# Tuning a nanobody against HigA

The target is killer suppression protein HigA from Burkholderiales: MPIQLAFQDENLRKVCESTVSAKRKYGGLAGPSLHARLADLKAADSPSDLVDWGLAKFDQASDSQIIIFIDDEYHVRAAANHNPPPGTPGKLDWKQVTRVKILSIERANEN

The starting nanobody, numbered sequentially rather than by an antibody scheme: EVQLVESGGGLVQPGGSLRLSCAASGFTFSSYWMSWVRQAPGKGLEWIGRINIYGYKAYNPSLESLVTISRDNSKNTLYLQMNSLRAEDTATYYCARINPAVSLLSGFPFDYWGQGTTVTVSS

Backbone model:
């Protein structure tokens, strides 16, 4: 099943769904790279595939969030978008996640 | 001009090990995701694995136990360590730069390639 995306707000959805908007906001590399990563997410069986393939990492501060790498400048923060969450209480089973909410696009300044 | 030059190939006995190197020039190596790909004689391209700018690695599941990818950004060099080699690992091995603006799972993201280095596994 393809992963279904939701978006935190309309401006984020526009950037994620429009090549022109993405290029305007993030530039000629990061814009298309965002769309390529979202295509990878939609083609995956689950978000854990992106982690296995080195395209993402699980967020250390939240068990329901994932960081998807775009390029050397930006990344996508996203969350599992299920109610109830798959798995056991307190431990999300990412292999069963089929719905993802895009929360933000952030600069990739990791500490 | 972007250049990728592989080295370290040769003849090796089954069960042996080999380390391949890829020297990169003409671009900011540390800003690019890099990949290894191989092609056995008469076969199509087979993806081996990749390493991103943060050092996160991903491998073809069928090869994961046999290979290790690493990079040394101070030397602009990508490495492939291969262990427990088998006759079926005989191939030309290529270093490739990844264009992040292309889908990595469903696209063909490799925008620059080396000439390849040939590994022959034979007794």
């Amino acid at each position: 099943m393809p992963i279904q995306l939701a978006f935190q707000d309309e401006n984020l959805r526009k950037v994620c769904e429009s090549t022109v908007s993405a290029k305007r906001k993030y530039g000629g590399l990061a814009g298309p790279s965002l769309h390529a990563r979202l295509a990878d997410l939609k083609a995956a069986d689950s978000p854990s595939d992106l982690v296995d393939w080195g395209l993402a990492k699980f967020d250390q501060a939240s068990d329901s969030q994932i960081i998807i790498f775009i390029d050397d400048e930006y990344h996508v923060r996203a969350a599992a978008n299920h109610n109830p969450p798959p798995g056991t209480p307190g431990k999300l089973d990412w292999k069963q996640v089929t719905r993802v909410k895009i929360l933000s696009i952030e600069r990739a300044n990791e500490n | 001009e972007v250049q990728l030059v592989e080295s370290g190939g040769g003849l090796v006995q089954p069960g042996g090990s080999l380390r391949l190197s890829c020297a990169a020039s003409g671009f900011t190596f540390s800003s690019y995701w890099m990949s290894w790909v191989r092609q056995a004689p008469g076969k199509g391209l087979e993806w081996i694995g990749r390493i991103n700018i943060y050092g996160y690695k991903a491998y073809n599941p069928s090869l994961e136990s046999l290979v290790t990818i690493s990079r040394d950004n101070s030397k602009n060099t990508l490495y492939l360590q291969m262990n427990s080699l088998r006759a079926e690992d005989t191939a030309t091995y290529y270093c490739a730069r990844i264009n992040p603006a292309v889908s990595l799972l469903s696209g063909f993201p490799f925008d620059y390639w080396g000439q390849g280095t040939t590994v022959t596994v034979s007794s």

Every structure and verdict on binding here is a prediction from a modelled interface, not a measurement.

1. What does p.Tyr59Trp + p.Leu105Ile do, when Tyr59 in CDR2 has no stable target contact and Leu105 in CDR3 lies against target Asp40, Ala44, Trp53 and Leu55? The candidate ranks worse, so the start remains the working design. It cannot be placed reliably, but isoleucine's earlier branching may fit this patch poorly.

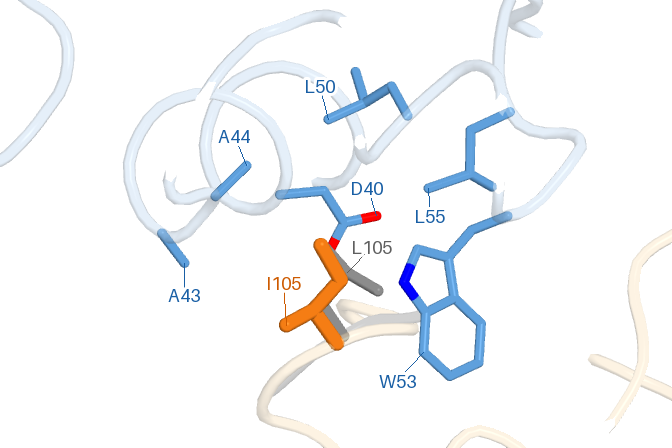
Binder p.Leu105Ile, with the old side chain gray, the new one orange, and target residues including Asp40, Trp53 and Leu55 blue. Only one of the repeated predictions is pictured each time, with dashes for its possible hydrogen bonds; the text goes by what most predictions agree on, which may be fewer bonds.

2. Binder Trp33 in CDR1 rests on target Leu55 and Phe69, and Ala101 in CDR3 meets target Pro32 and Ser33. How does p.Trp33Thr + p.Ala101Phe fare? Predicted affinity decreases sharply. No dependable pose emerges, though threonine probably cannot replace tryptophan's broad packing surface.

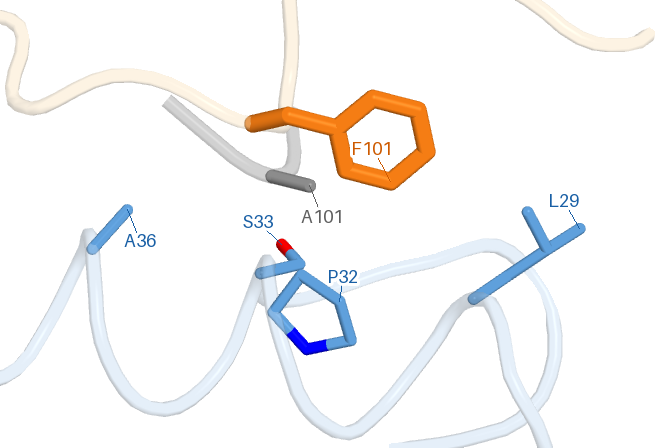
Binder p.Ala101Phe with target Leu29, Pro32, Ser33 and Ala36.

3. What about p.Tyr54Phe + p.Ser103Lys, where Tyr54 in CDR2 touches target Phe69 and Ala108, and Ser103 in CDR3 hydrogen-bonds to target Asp40? It is predicted to bind worse, and its placement is uncertain. Lysine complements aspartate in charge, but may be too long here.

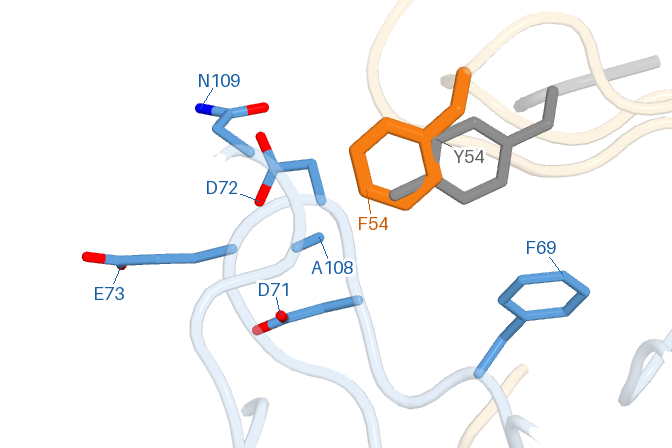
Binder p.Tyr54Phe with target Phe69, Asp72 and Ala108.

4. In CDR3, the backbone of Pro100 hydrogen-bonds to target Arg37, and that of the well-packed Leu105 to target Asp40. What follows from p.Pro100Leu + p.Leu105Arg? Predicted affinity increases greatly, and this becomes the working design. Leu100 keeps its backbone bond, while Arg105 lies against target Ala43. The nanobody shifts: its Trp33 leaves target Leu55 for Asp71 and Asp72, and its Ser31 and Arg50 lose hydrogen bonds. Removing proline may let the loop resettle, though neither substitution is tested alone.

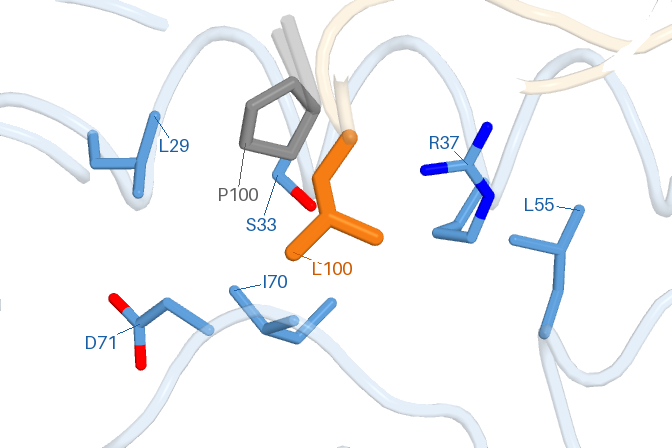
Binder p.Pro100Leu with target Ser33, Arg37 and Asp71.

5. How does p.Val102Glu + p.Pro109Ile affect CDR3, where the Val102 backbone bonds to target Arg37 and Pro109 rests on target Leu55? The candidate ranks far worse. With no trustworthy pose, nothing supports a salt bridge to that arginine; repulsion from target Asp40 or loss of proline's rigidity could be responsible.

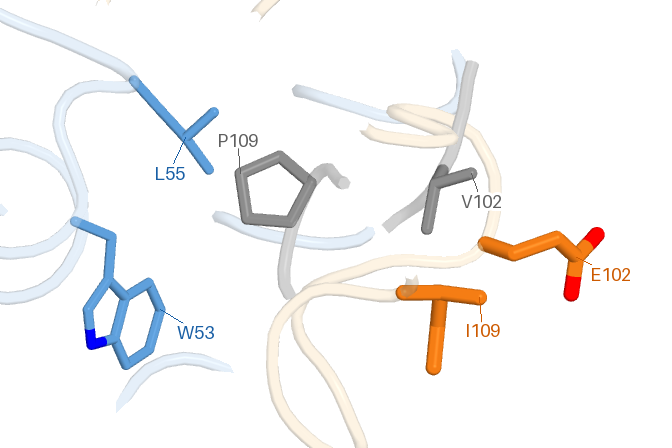
Binder p.Val102Glu + p.Pro109Ile with target Trp53 and Leu55.

6. Binder Ser103 now touches target Ala36, and Phe108 in CDR3 leans on target Trp53. Does p.Ser103Trp + p.Phe108Leu help or hurt? It is predicted to bind much worse. Its contacts are unresolved, but tryptophan may crowd a small site while leucine gives up aromatic packing.

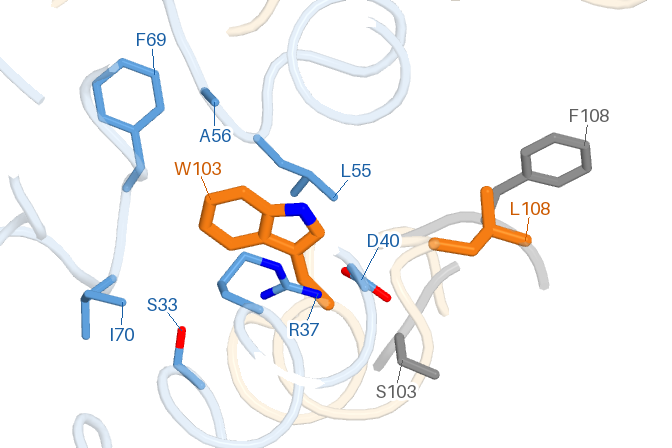
Binder p.Ser103Trp + p.Phe108Leu, overlaid on the earlier pose, with target Arg37, Asp40 and Leu55.

7. What happens with p.Val102Ile + p.Arg105Gly, given Val102's backbone bond to target Arg37 and Arg105's contact with target Ala43? Predicted affinity is essentially unchanged, and the working design stays. Ile102 keeps the bond, while Gly105 only grazes target Asp40, suggesting that the arginine side chain is dispensable.

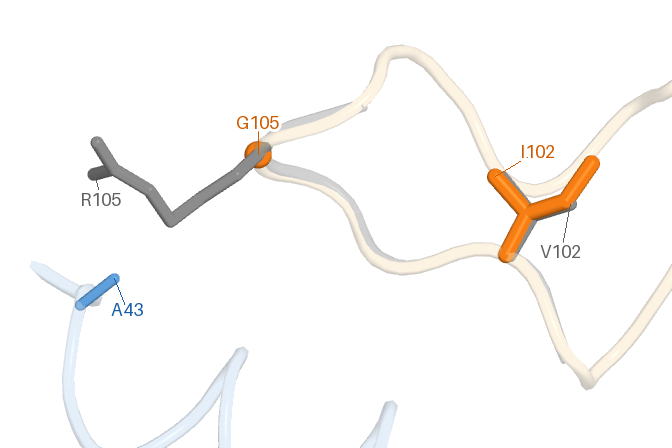
Binder p.Val102Ile + p.Arg105Gly with target Ala43.

8. In CDR2, Ile53 sits against target Asp72 and Tyr56 against target Glu110. Where does p.Ile53Asn + p.Tyr56Ser rank? It ranks far worse. Asn53 hydrogen-bonds to target Asp72 and Ser56 to the target backbone at Glu110 and Asn111, but binder Trp33 loses its packing against that aspartate. The new bonds may not repay the lost aromatic contact.

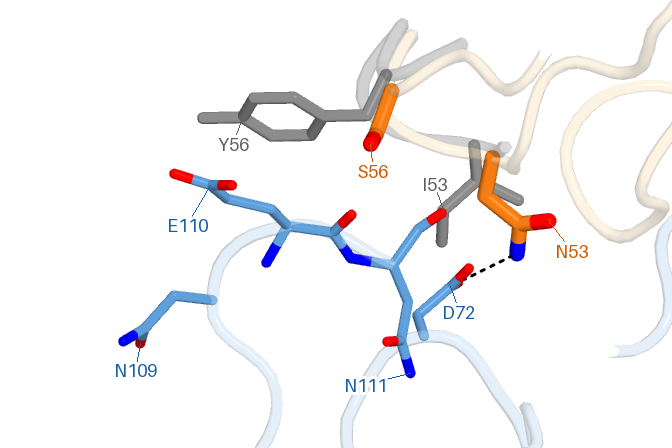
Binder p.Ile53Asn + p.Tyr56Ser with target Asp72, Glu110 and Asn111.

9. And p.Tyr56Asp + p.Phe108Met, replacing the rings that touch target Glu110 and Trp53, respectively? Predicted affinity decreases steeply. Met108 still reaches the tryptophan, but Asp56 has no lasting partner, perhaps because the glutamate repels it. Binder Trp33 and Val37 also lose contacts.

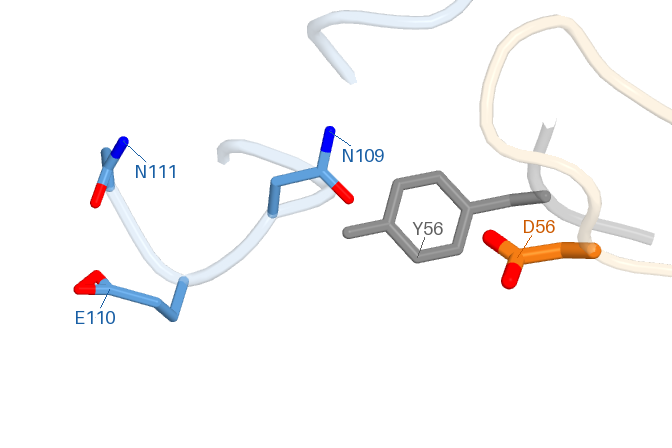
Binder p.Tyr56Asp with target Asn109, Glu110 and Asn111.

10. Binder Ile53 contacts target Asp72, and binder Ala101 contacts target Pro32. What comes of p.Ile53Ala + p.Ala101Tyr? The candidate is predicted to bind better and becomes the working design. Tyr101 spreads over Leu29, Pro32 and Ser33 on a helical part of the target, while binder Asn52 and the Ala53 backbone hydrogen-bond to target Asp72. Both broader packing and a less crowded CDR2 plausibly contribute.

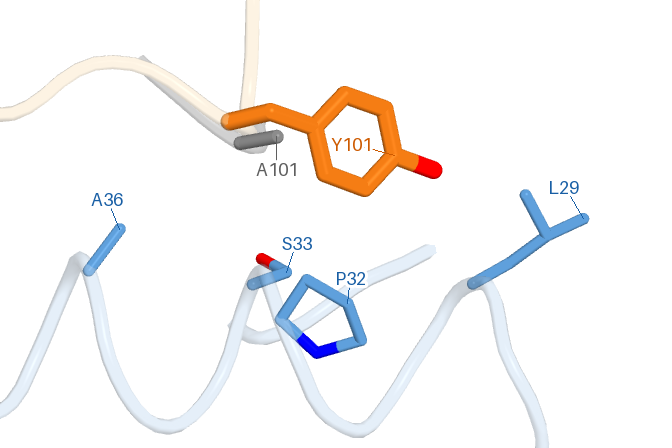
Binder p.Ala101Tyr with target Leu29, Pro32 and Ser33.

11. What does p.Arg105Leu + p.Pro109Ala bring, with Arg105 on target Ala43 and Pro109 on target Trp53 and Leu55? It ranks much worse and has no settled pose. Leucine was accommodated in the starting design, so suspicion falls on losing the proline, although the interface has since shifted.

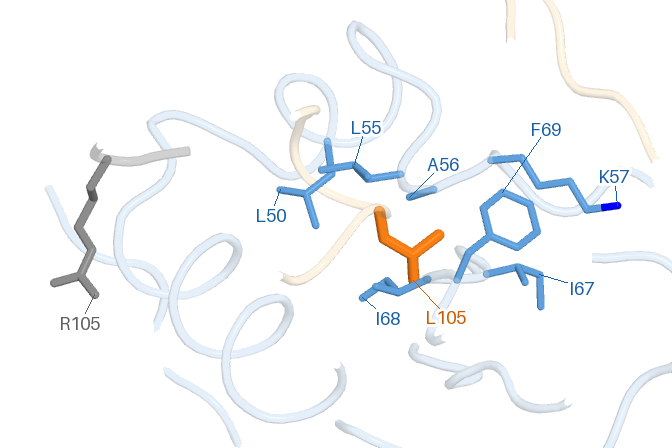
Binder p.Arg105Leu, overlaid on the earlier pose, with target Leu50, Leu55 and Phe69.

12. Asn52 in CDR2 hydrogen-bonds to target Asp72 and touches target Asn111, while binder Arg105 meets target Ala43. How does p.Asn52Leu + p.Arg105Lys compare? There is a large decrease in predicted affinity. The geometry is uncertain, but lysine preserves the charge, making the loss of asparagine's polar group the likelier cause.

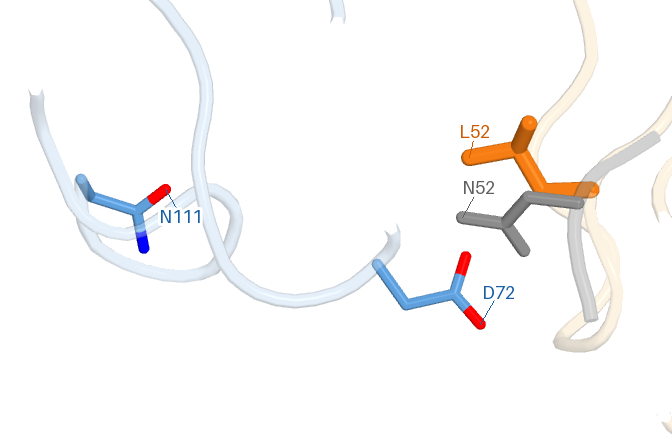
Binder p.Asn52Leu with target Asp72 and Asn111.

13. Arg50 in CDR2 bonds to the target backbone at Gly54 and Asn111, and Leu104 in CDR3 nestles among target Asp40, Leu50, Trp53 and Leu55. What about p.Arg50Tyr + p.Leu104Phe? This pair is predicted to bind far worse. No reliable contacts can be read, but tyrosine probably cannot reproduce arginine's bridging hydrogen bonds.

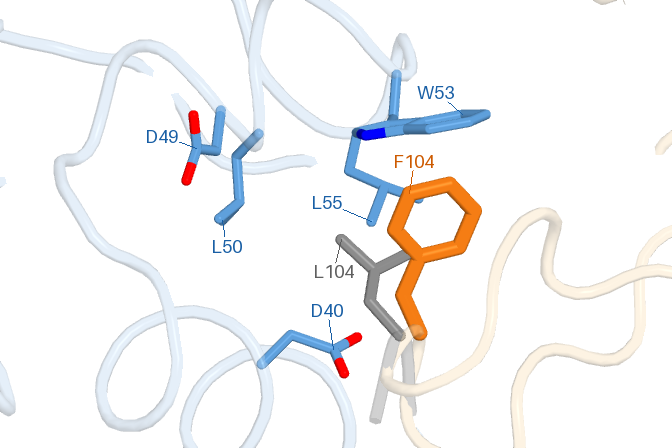
Binder p.Leu104Phe with target Asp40, Leu50, Trp53 and Leu55.

14. How does p.Tyr101Ser + p.Gly107Pro fare, when Tyr101 covers target Leu29, Pro32 and Ser33, and Gly107 in CDR3 has no regular partner? It ranks far worse. Ser101 merely brushes target Pro32 and Ala36, Pro107 gains no firm contact, and the nanobody moves, taking its Trp33 off target Asp71 and Asp72. Either the missing ring or a stiffened loop could explain this.

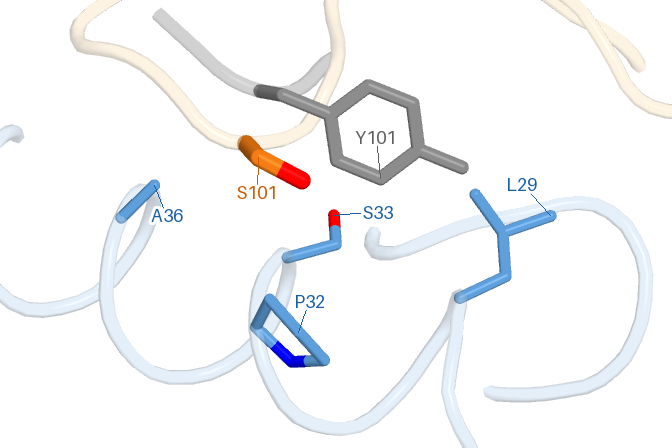
Binder p.Tyr101Ser with target Leu29, Pro32, Ser33 and Ala36.

15. The binder's Ala53 backbone bonds to target Asp72, and its Tyr56 lies along target Asn109 and Glu110. What is the effect of p.Ala53Gly + p.Tyr56Ile? Predicted affinity decreases. Ile56 touches target Glu110 and Asn111, but Gly53 hardly reaches target Asp72 and binder Asn52 loses its bond there, possibly because glycine loosens CDR2.

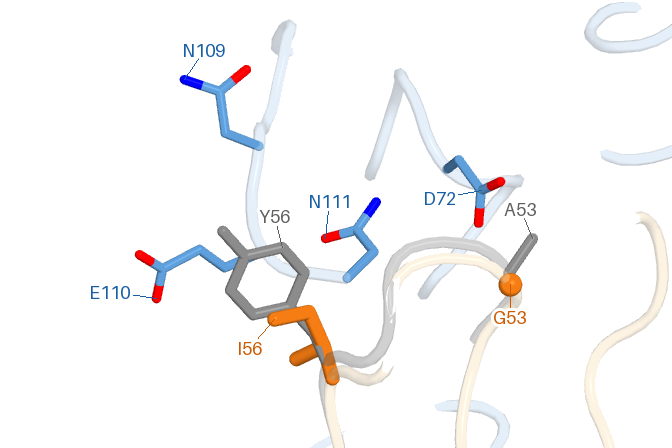
Binder p.Ala53Gly + p.Tyr56Ile with target Asp72, Glu110 and Asn111.

16. What follows p.Trp33Tyr + p.Pro109Leu, where Trp33 spans target Phe69, Asp71, Asp72 and Asn111, and Pro109 meets target Trp53 and Leu55? The candidate ranks much worse. Tyr33 retains only a hydrogen bond to target Asp72, and Leu109 only the contact with target Leu55. Lost packing at both sites is a likely cost.

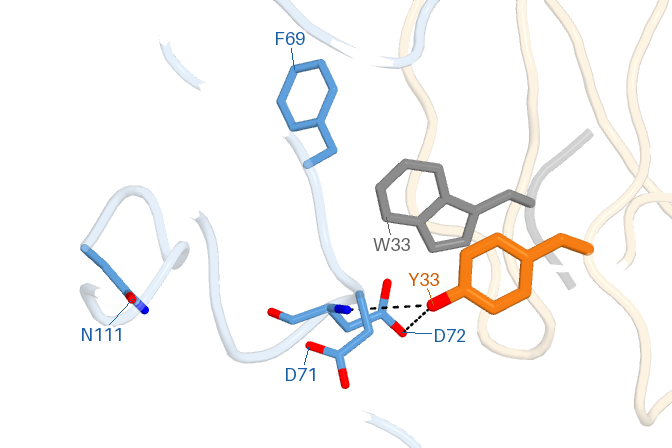
Binder p.Trp33Tyr with target Phe69, Asp71, Asp72 and Asn111.

17. Binder Ala53 and Leu104 make backbone bonds to target Asp72 and Asp40, respectively, and the leucine also meets target Leu50, Trp53 and Leu55. What does p.Ala53Ser + p.Leu104Tyr do? Predicted affinity increases, and both substitutions are kept. Ser53 adds a side-chain hydrogen bond to target Asp72, while Tyr104 holds target Asp40, Trp53 and Leu55 but not Leu50. The added bond and aromatic surface may outweigh some packing lost by binder Trp33 and Tyr101.

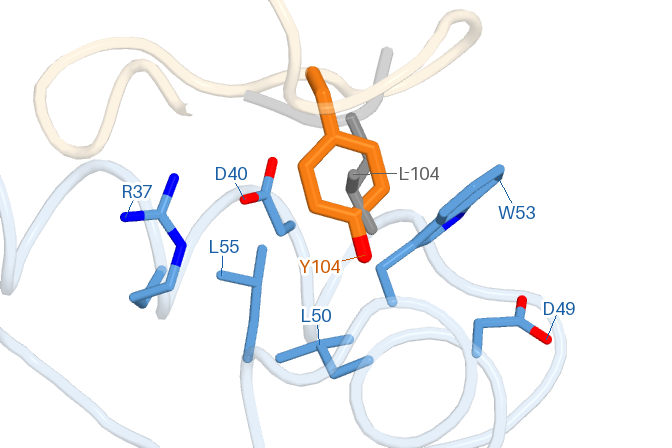
Binder p.Leu104Tyr with target Asp40, Trp53 and Leu55.

The best design overall is candidate 17, which carries p.Ile53Ser + p.Pro100Leu + p.Ala101Tyr + p.Leu104Tyr + p.Leu105Arg. Its interface is modelled with confidence, and it is predicted to bind far better than the start.

Its sequence: EVQLVESGGGLVQPGGSLRLSCAASGFTFSSYWMSWVRQAPGKGLEWIGRINSYGYKAYNPSLESLVTISRDNSKNTLYLQMNSLRAEDTATYYCARINLYVSYRSGFPFDYWGQGTTVTVSS

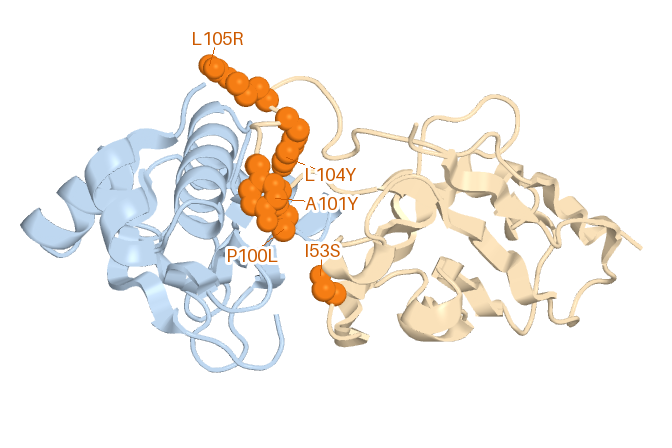
The whole final complex, with the target pale blue, the binder pale orange and side chains that differ from the start as orange spheres.

The predictions favor a binder that surrounds target Asp72 with hydrogen bonds, using the broad ring of Trp33, a polar Asn52 and a small Ser53. Nearby, binder Arg50 reaches the target backbone and binder Tyr56 covers target Glu110. Along the target's helical surface, they favor CDR3 backbone bonds from Leu100, Val102 and Tyr104 to target Ser33, Arg37 and Asp40, with tyrosine at binder position 101 and a small polar residue at 103. Target Trp53 calls for aromatic and nonpolar neighbors, supplied by binder Trp47, Tyr104, Phe108, Pro109 and Phe110.

The predictions disfavor shrinking binder Trp33, Tyr56 or Tyr101, replacing Arg50, Asn52, Phe108 or Pro109, enlarging Ser103, and placing acidic side chains at 56 or 102. Because every candidate pairs two substitutions, each of these single-position preferences remains an inference.